# Reading a nanobody interface on a Bosea DUF6894 protein

The starting design was a 113-residue nanobody (VHH) modelled against a DUF6894 family protein from an unclassified Bosea. Its CDR1 and CDR2 loops lay along a target helix running from A28 to D43. In CDR3, F98 and F99 reached toward target strand residues I6, S8 and L21, while the framework met the region around target E19 and R3. All structures and binding outcomes here are predictions, with no affinity measurements behind them.

Target sequence (possibly one domain of the protein): MARFFIDSSDGETPFLDEEGLDLPDPEAARRAALAGLPDMAADRIPNGDRREFVVRVRDHDGRSLYCATMVLTGGWCTDGQDPAEHVFSPRPR

Starting nanobody: EVQLVESGGGVVQPGGSLRLSCVASRIDISTIMMAWYRQTPGNQRDWLATISSGGITIYADSVKGRFTVSRDNAKNTVYLQMNSLRPEDTALYYCRDFFKSYWGQGTLVTVSS

Predicted complex (target, then binder):
Amino acid sequence: MARFFIDSSDGETPFLDEEGLDLPDPEAARRAALAGLPDMAADRIPNGDRREFVVRVRDHDGRSLYCATMVLTGGWCTDGQDPAEHVFSPRPR
Amino acid sequence: EVQLVESGGGVVQPGGSLRLSCVASRIDISTIMMAWYRQTPGNQRDWLATISSGGITIYADSVKGRFTVSRDNAKNTVYLQMNSLRPEDTALYYCRDFFKSYWGQGTLVTVSS
């Protein structure tokens, strides 16, 4: 059982967690942090084609233990350029 | 101005139950991860539980099995059902948007020994 701190950013001013959570281990802290990523995105995604959402788990000594980033990148496809081709191709490149 | 208002606190005997409410105004909690904390004088706030917009719940081990967090987005409200209360649960209870720094005013729970 230890106290972990879950910092976050939705692409604007970062939020630093000063309260923390008492959790049994770093994996529990990782799961708690990841559970929040979709909620951070819910109000922000309509505001453009690029947005970065970050969560970071720290211990009480300030050491970063786990970081996760979720990125929206969008763009109109142009002639001969389809950035999603590798995802939707039936065969790997 | 965003406001979070906790209510439902009171005095209860050990083994008793209380249900706390957190009503939000000027913010729609339907997309927000909400959390409950408590604080005794002279100590840091202790995290108790979180609930995601999709209903994923996470509990501190000290309250797991006794406390249940839930939400009613239509009422813009989060609840904390507290069962099997102990004197150690005596504290000021707060709700919060988990990723923001604004807090409610708190509701006092006293479990008399």

Numbering is sequential along each chain rather than following an antibody scheme. Every swap was made in the nanobody, and each variant was compared with the parent sequence, the best design up to that point.

## CDR1 against the helix

M33F, in CDR1, gave a predicted gain. The methionine had rested on target A35, G36 and D39, and the phenylalanine covered the same residues, although a backbone hydrogen bond to D39 was lost. Alanine and glycine leave a helix surface open, which may suit a flat ring. Elsewhere, nanobody R96 gained a salt bridge to target D17, and Y37 a hydrogen bond to the backbone of target G20. This variant became the parent sequence.

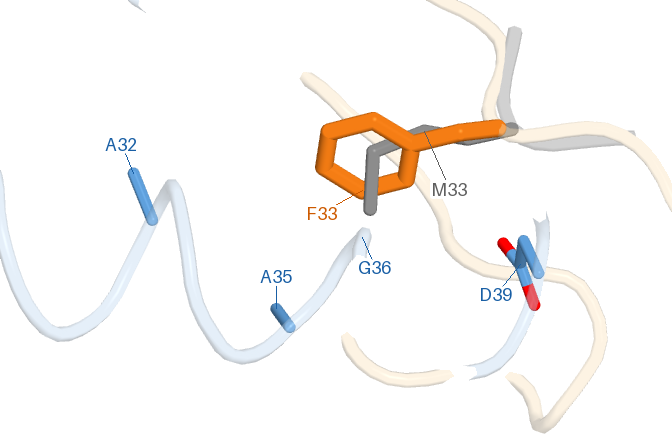
M33F beside target A32, A35, G36 and D39, with the old side chain gray, the new one orange and target residues blue. In every panel, a dashed line is a polar contact in that particular model; only those that persist from model to model count as bonds in the text.

## CDR3 and its neighbours across the strands and loops

S101I, in CDR3, ranked far lower. The serine had sat against target F15, but with isoleucine the complex could not be placed reliably. An aromatic neighbour evidently did not guarantee that a greasier side chain would fit.

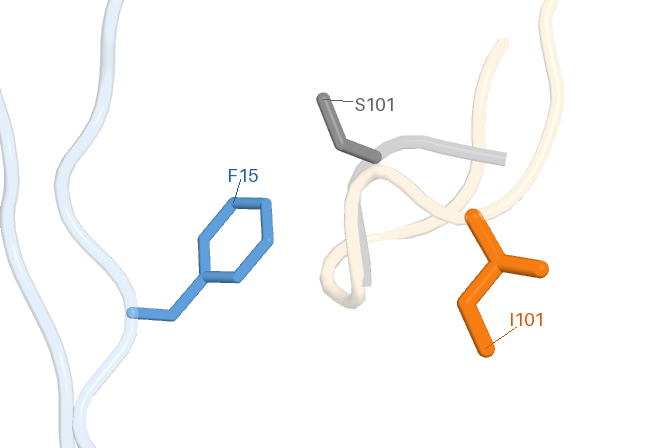
S101I near target F15, laid onto the parent's pose.

Combining T31S, R96F, F98M and S101V produced a large predicted loss, with no dependable binding geometry. The swaps altered the nanobody's hydrogen-bond partner for target D43, removed the charge facing D17 and changed the side chains on I6, L21 and F15. No single swap could be blamed.

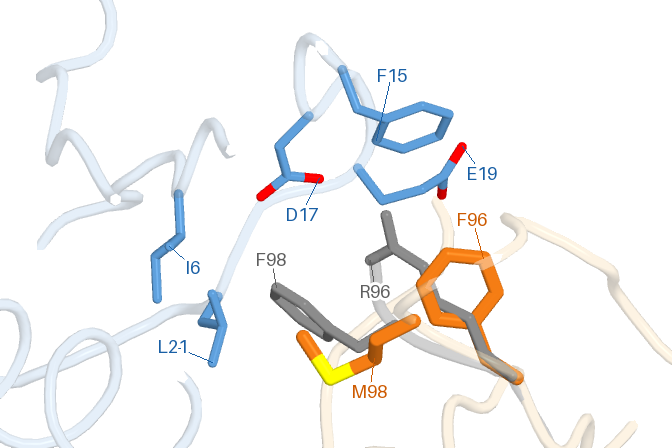
F98M and R96F near target I6, D17, E19 and L21, overlaid on the parent's pose.

Computed binding went down sharply with S52Y, S53P, I58T and F99L together, and the pose became uncertain. Proline lacks both the hydroxyl and the backbone NH of S53, which had hydrogen-bonded to target D39. The other swaps added bulk at the edge of the contact and trimmed side chains lying on target A32 and M40.

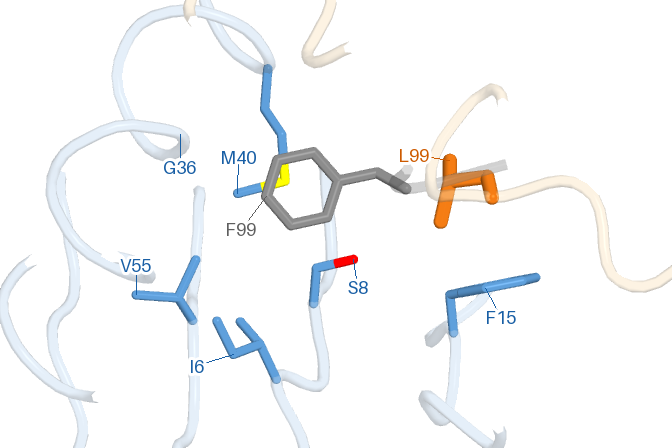
F99L among target S8, G36, M40 and V55, placed on the parent's pose.

The set T50S, S52N, R96D and F98Y was predicted to be strongly deleterious. Nanobody T50 and S52 had only grazed the target, whereas R96D put a negative charge near target D17 and E19, and F98Y added a hydroxyl near nonpolar I6 and L21. Either could have contributed, but no reliable pose emerged to show how.

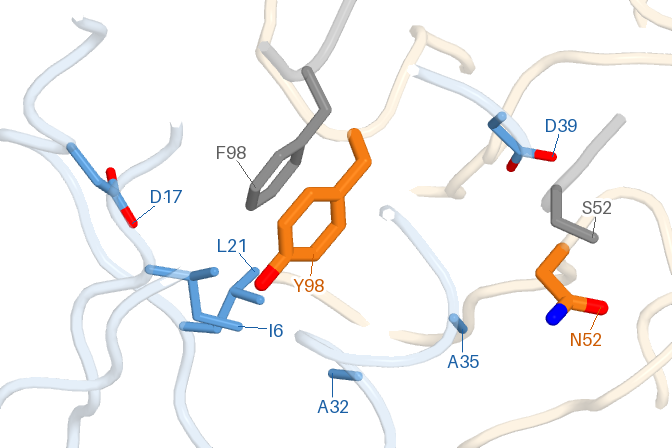
F98Y and S52N with target I6, L21, A35 and D39.

F98V alone ranked far below the parent sequence and left the docking unresolved. Valine is hydrophobic but short, so it probably could not span target I6 and L21 as the ring had.

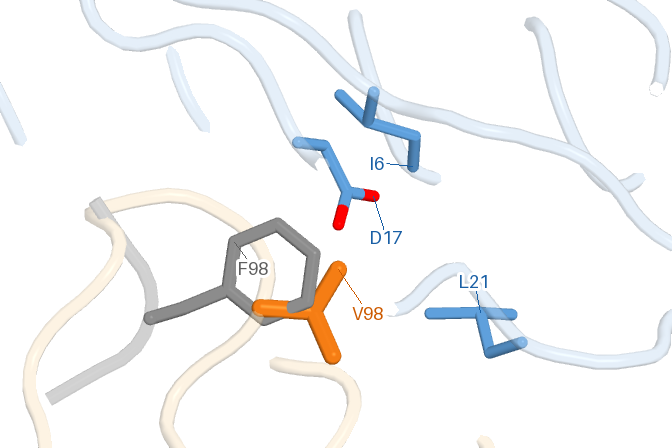
F98V beside target I6, D17 and L21.

For F99L alone, the predicted effect was strongly negative, again without a trustworthy pose. The phenylalanine had joined target strand residues S8 and V55 to helix residues G36 and M40. Leucine kept the nonpolar character, suggesting that the ring's size and shape mattered.

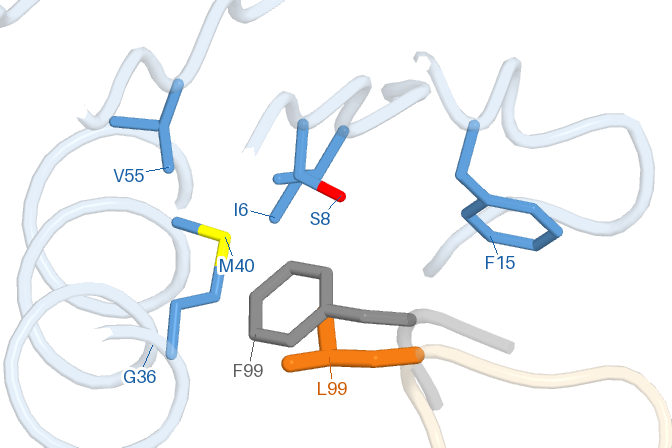
F99L with target S8, G36, M40 and V55.

R96Y brought a predicted loss. The arginine had paired with target D17 and lain against E19, while the tyrosine made no lasting contact. New interactions elsewhere, including a salt bridge from nanobody K100 to target D43, did not compensate. This acidic loop appeared to favor a positive partner.

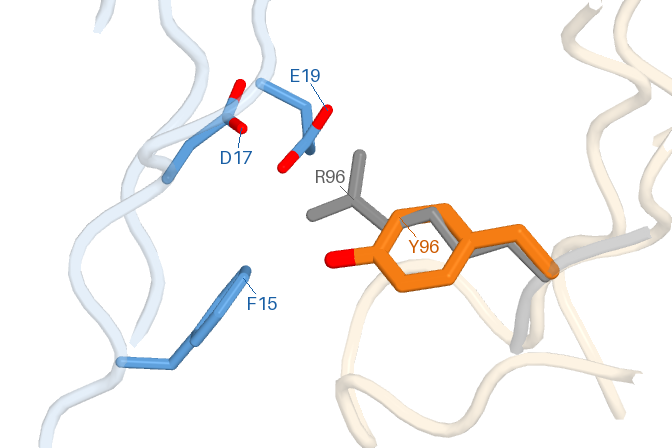
R96Y near target F15, D17 and E19.

With G54N, R96D, F98I and S101L, computed binding fell steeply and no convincing complex formed. Nanobody G54 had been only marginally in contact with target D39. The CDR3 swaps reversed the charge facing D17, removed the ring on I6 and L21, and added bulk beside F15, so several causes were plausible.

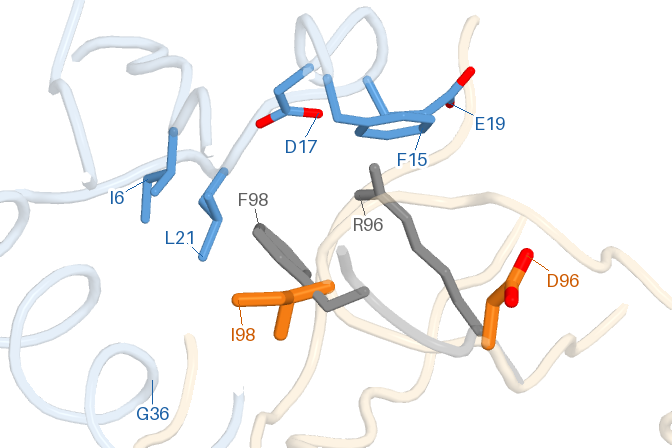
F98I and R96D near target I6, D17, E19 and L21, superimposed on the parent's pose.

A variant carrying S53Y, R96F, K100D and S101T also ranked much lower, with its placement uncertain. It removed the positive charges that had paired with target D17 and, in the parent's model, D10. It also put a large ring where serine had bonded to D39 and a branched residue against F15.

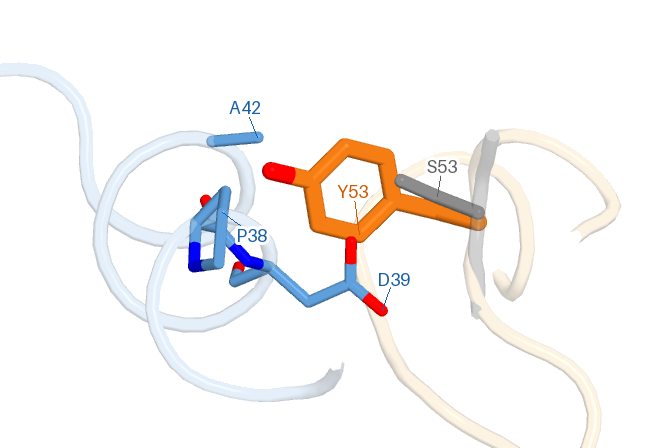
S53Y near target P38, D39 and A42, set on the parent's pose.

S101H by itself gave a large predicted loss and no settled pose. Histidine might in principle stack on target F15, but together with the isoleucine result, this suggested limited room at nanobody position 101.

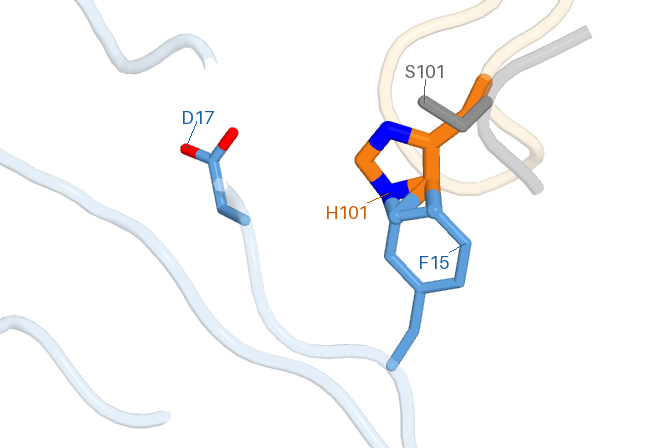
S101H beside target F15 and D17.

## CDR2 along the helix

I58T was predicted to be strongly deleterious. The isoleucine had covered target A32, whereas the smaller, more polar threonine held no steady contact, and nanobody T31 also stopped packing against target D43. Nonpolar coverage of this end of the helix seemed important.

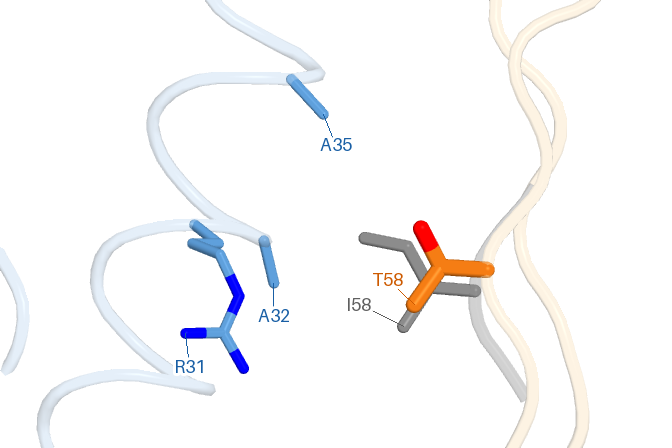
I58T facing target R31, A32 and A35.

Computed binding dropped heavily with S53K, and the complex had no reliable arrangement. Lysine might seem a natural partner for target D39, but serine had bonded to it at close range, including through the backbone. A long side chain may have prevented that approach.

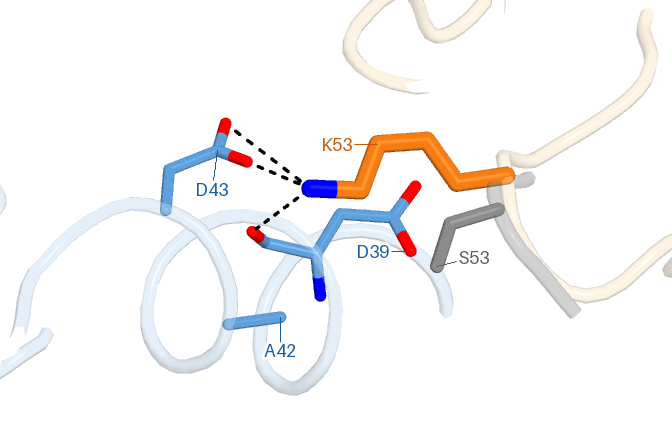
S53K near target D39, A42 and D43.

I32H, S53G, I58F and S101D together ranked higher. Nanobody H32 hydrogen-bonded to target D43, which the isoleucine had only brushed. G53 kept the backbone bond to D39 despite losing the serine hydroxyl. F58 extended the contact on A32 to R31 and A35, and D101 stayed against F15. Nanobody S52 and I56 also settled onto target A35, although a few contacts elsewhere disappeared.

A closer fit along the helix was a plausible explanation, but no swap was isolated to earn the credit. All four joined M33F in the new parent sequence.

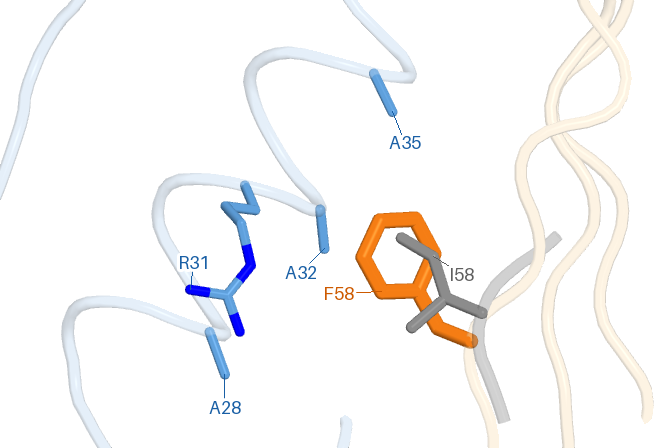
I58F against target A28, R31, A32 and A35.

## The loops on either side of the helix

F99P led to a large predicted loss, with no credible pose. In this parent sequence, F99 lay on target I6, S8, G36 and M40. Proline would remove most of that surface and constrain the CDR3 backbone, and the result agreed with the earlier leucine swap in favoring the ring.

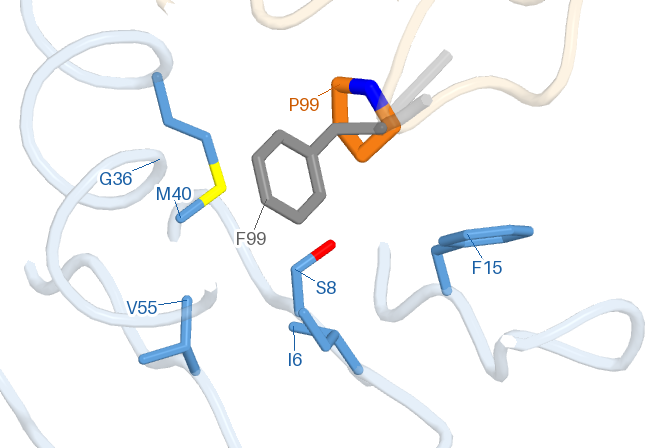
F99P near target I6, S8, G36 and M40, mapped onto the parent's pose.

The predicted effect of H32K, T57I, K100G and D101S was negative. Nanobody K32 replaced the histidine's hydrogen bond to target D43 with a salt bridge, but G100 gave up the salt bridge that K100 now made to the same residue. Position 57 stayed away from the target, and S101 still touched F15. Losing K100 or loosening CDR3 with glycine may have mattered, though the swaps could not be separated.

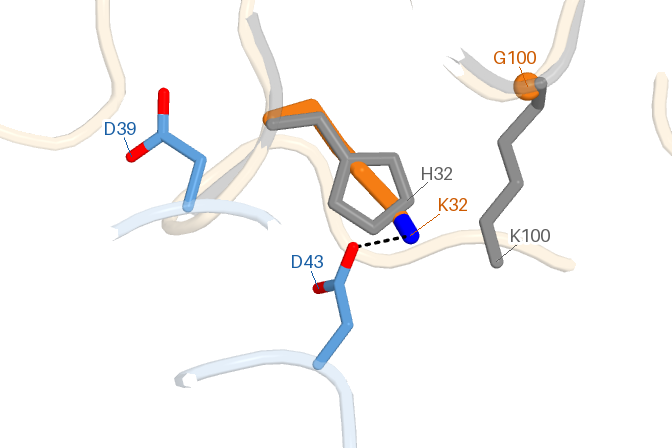
H32K and K100G near target D39 and D43.

F98W was predicted to be about neutral and was not carried forward. Tryptophan retained the contacts with target I6, D17 and L21 and added a hydrogen bond to the I6 backbone, while nanobody F99 lost its contact with I6. The site accepted a larger ring, perhaps at its neighbour's expense.

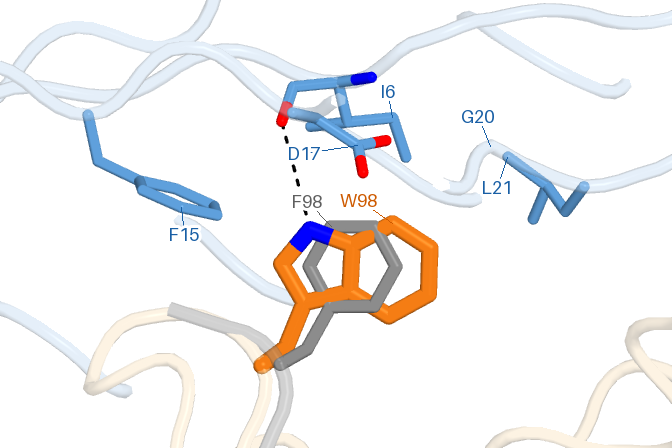
F98W beside target I6, D17, G20 and L21.

G53Q ranked far lower, and the nanobody could no longer be positioned with confidence. The glycine's backbone had bonded to target D39. Like lysine before it, glutamine probably needed more space than this close approach allowed.

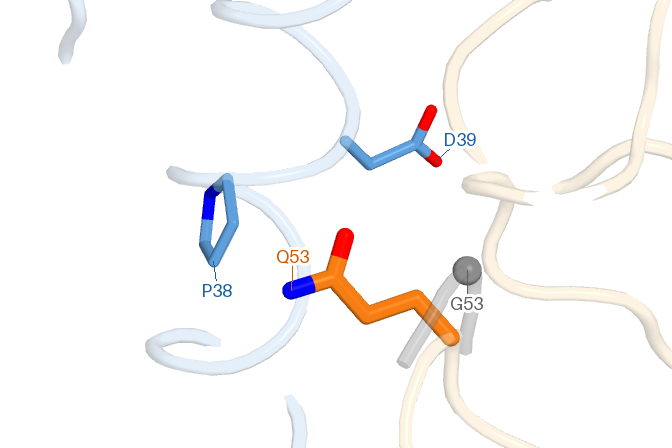
G53Q near target P38 and D39.

## What the target wants from a binder

The best design carried I32H, M33F, S53G, I58F and S101D. It ranked far above the starting design in predicted binding, and its modelled interface was moderately confident.

Final nanobody: EVQLVESGGGVVQPGGSLRLSCVASRIDISTHFMAWYRQTPGNQRDWLATISGGGITFYADSVKGRFTVSRDNAKNTVYLQMNSLRPEDTALYYCRDFFKDYWGQGTLVTVSS

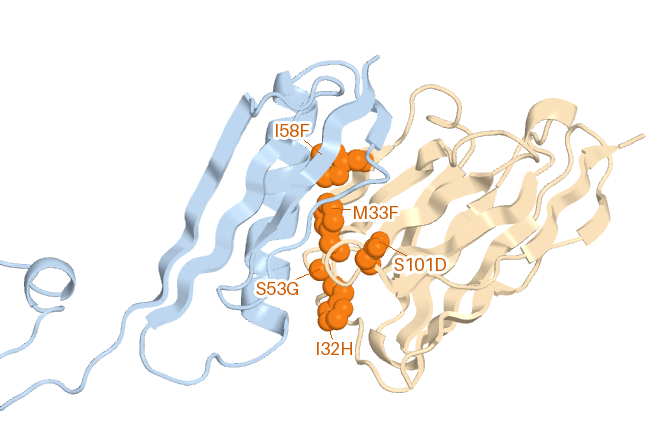
The final complex, with the target pale blue, the nanobody pale orange and side chains that differ from the start as orange spheres.

The predictions favor aromatic coverage of the target's nonpolar surfaces. Nanobody F33 lay over helix residues A35 and G36, and F58 over R31, A32 and A35, although F58's advantage over isoleucine was not tested alone. In CDR3, they favor phenylalanine or tryptophan at 98 against target I6 and L21, and phenylalanine at 99 between the strands and the helix.

Around those rings, they favor arginine at 96 facing target D17 and E19. H32 and K100 offered suitable partners for target D43, though the evidence came from combined swaps. Position 53 appears to need glycine or serine so that its backbone can reach target D39, and 101 accepted serine or aspartate beside F15. The framework contacts, including W47 on target L21 and L23 and R45 with E19, persisted but were never tested by a swap.

The predictions argue against shrinking the rings at 98 or 99, a small polar residue at 58, losing the positive charge at 96, long side chains at 53 and bulky ones at 101.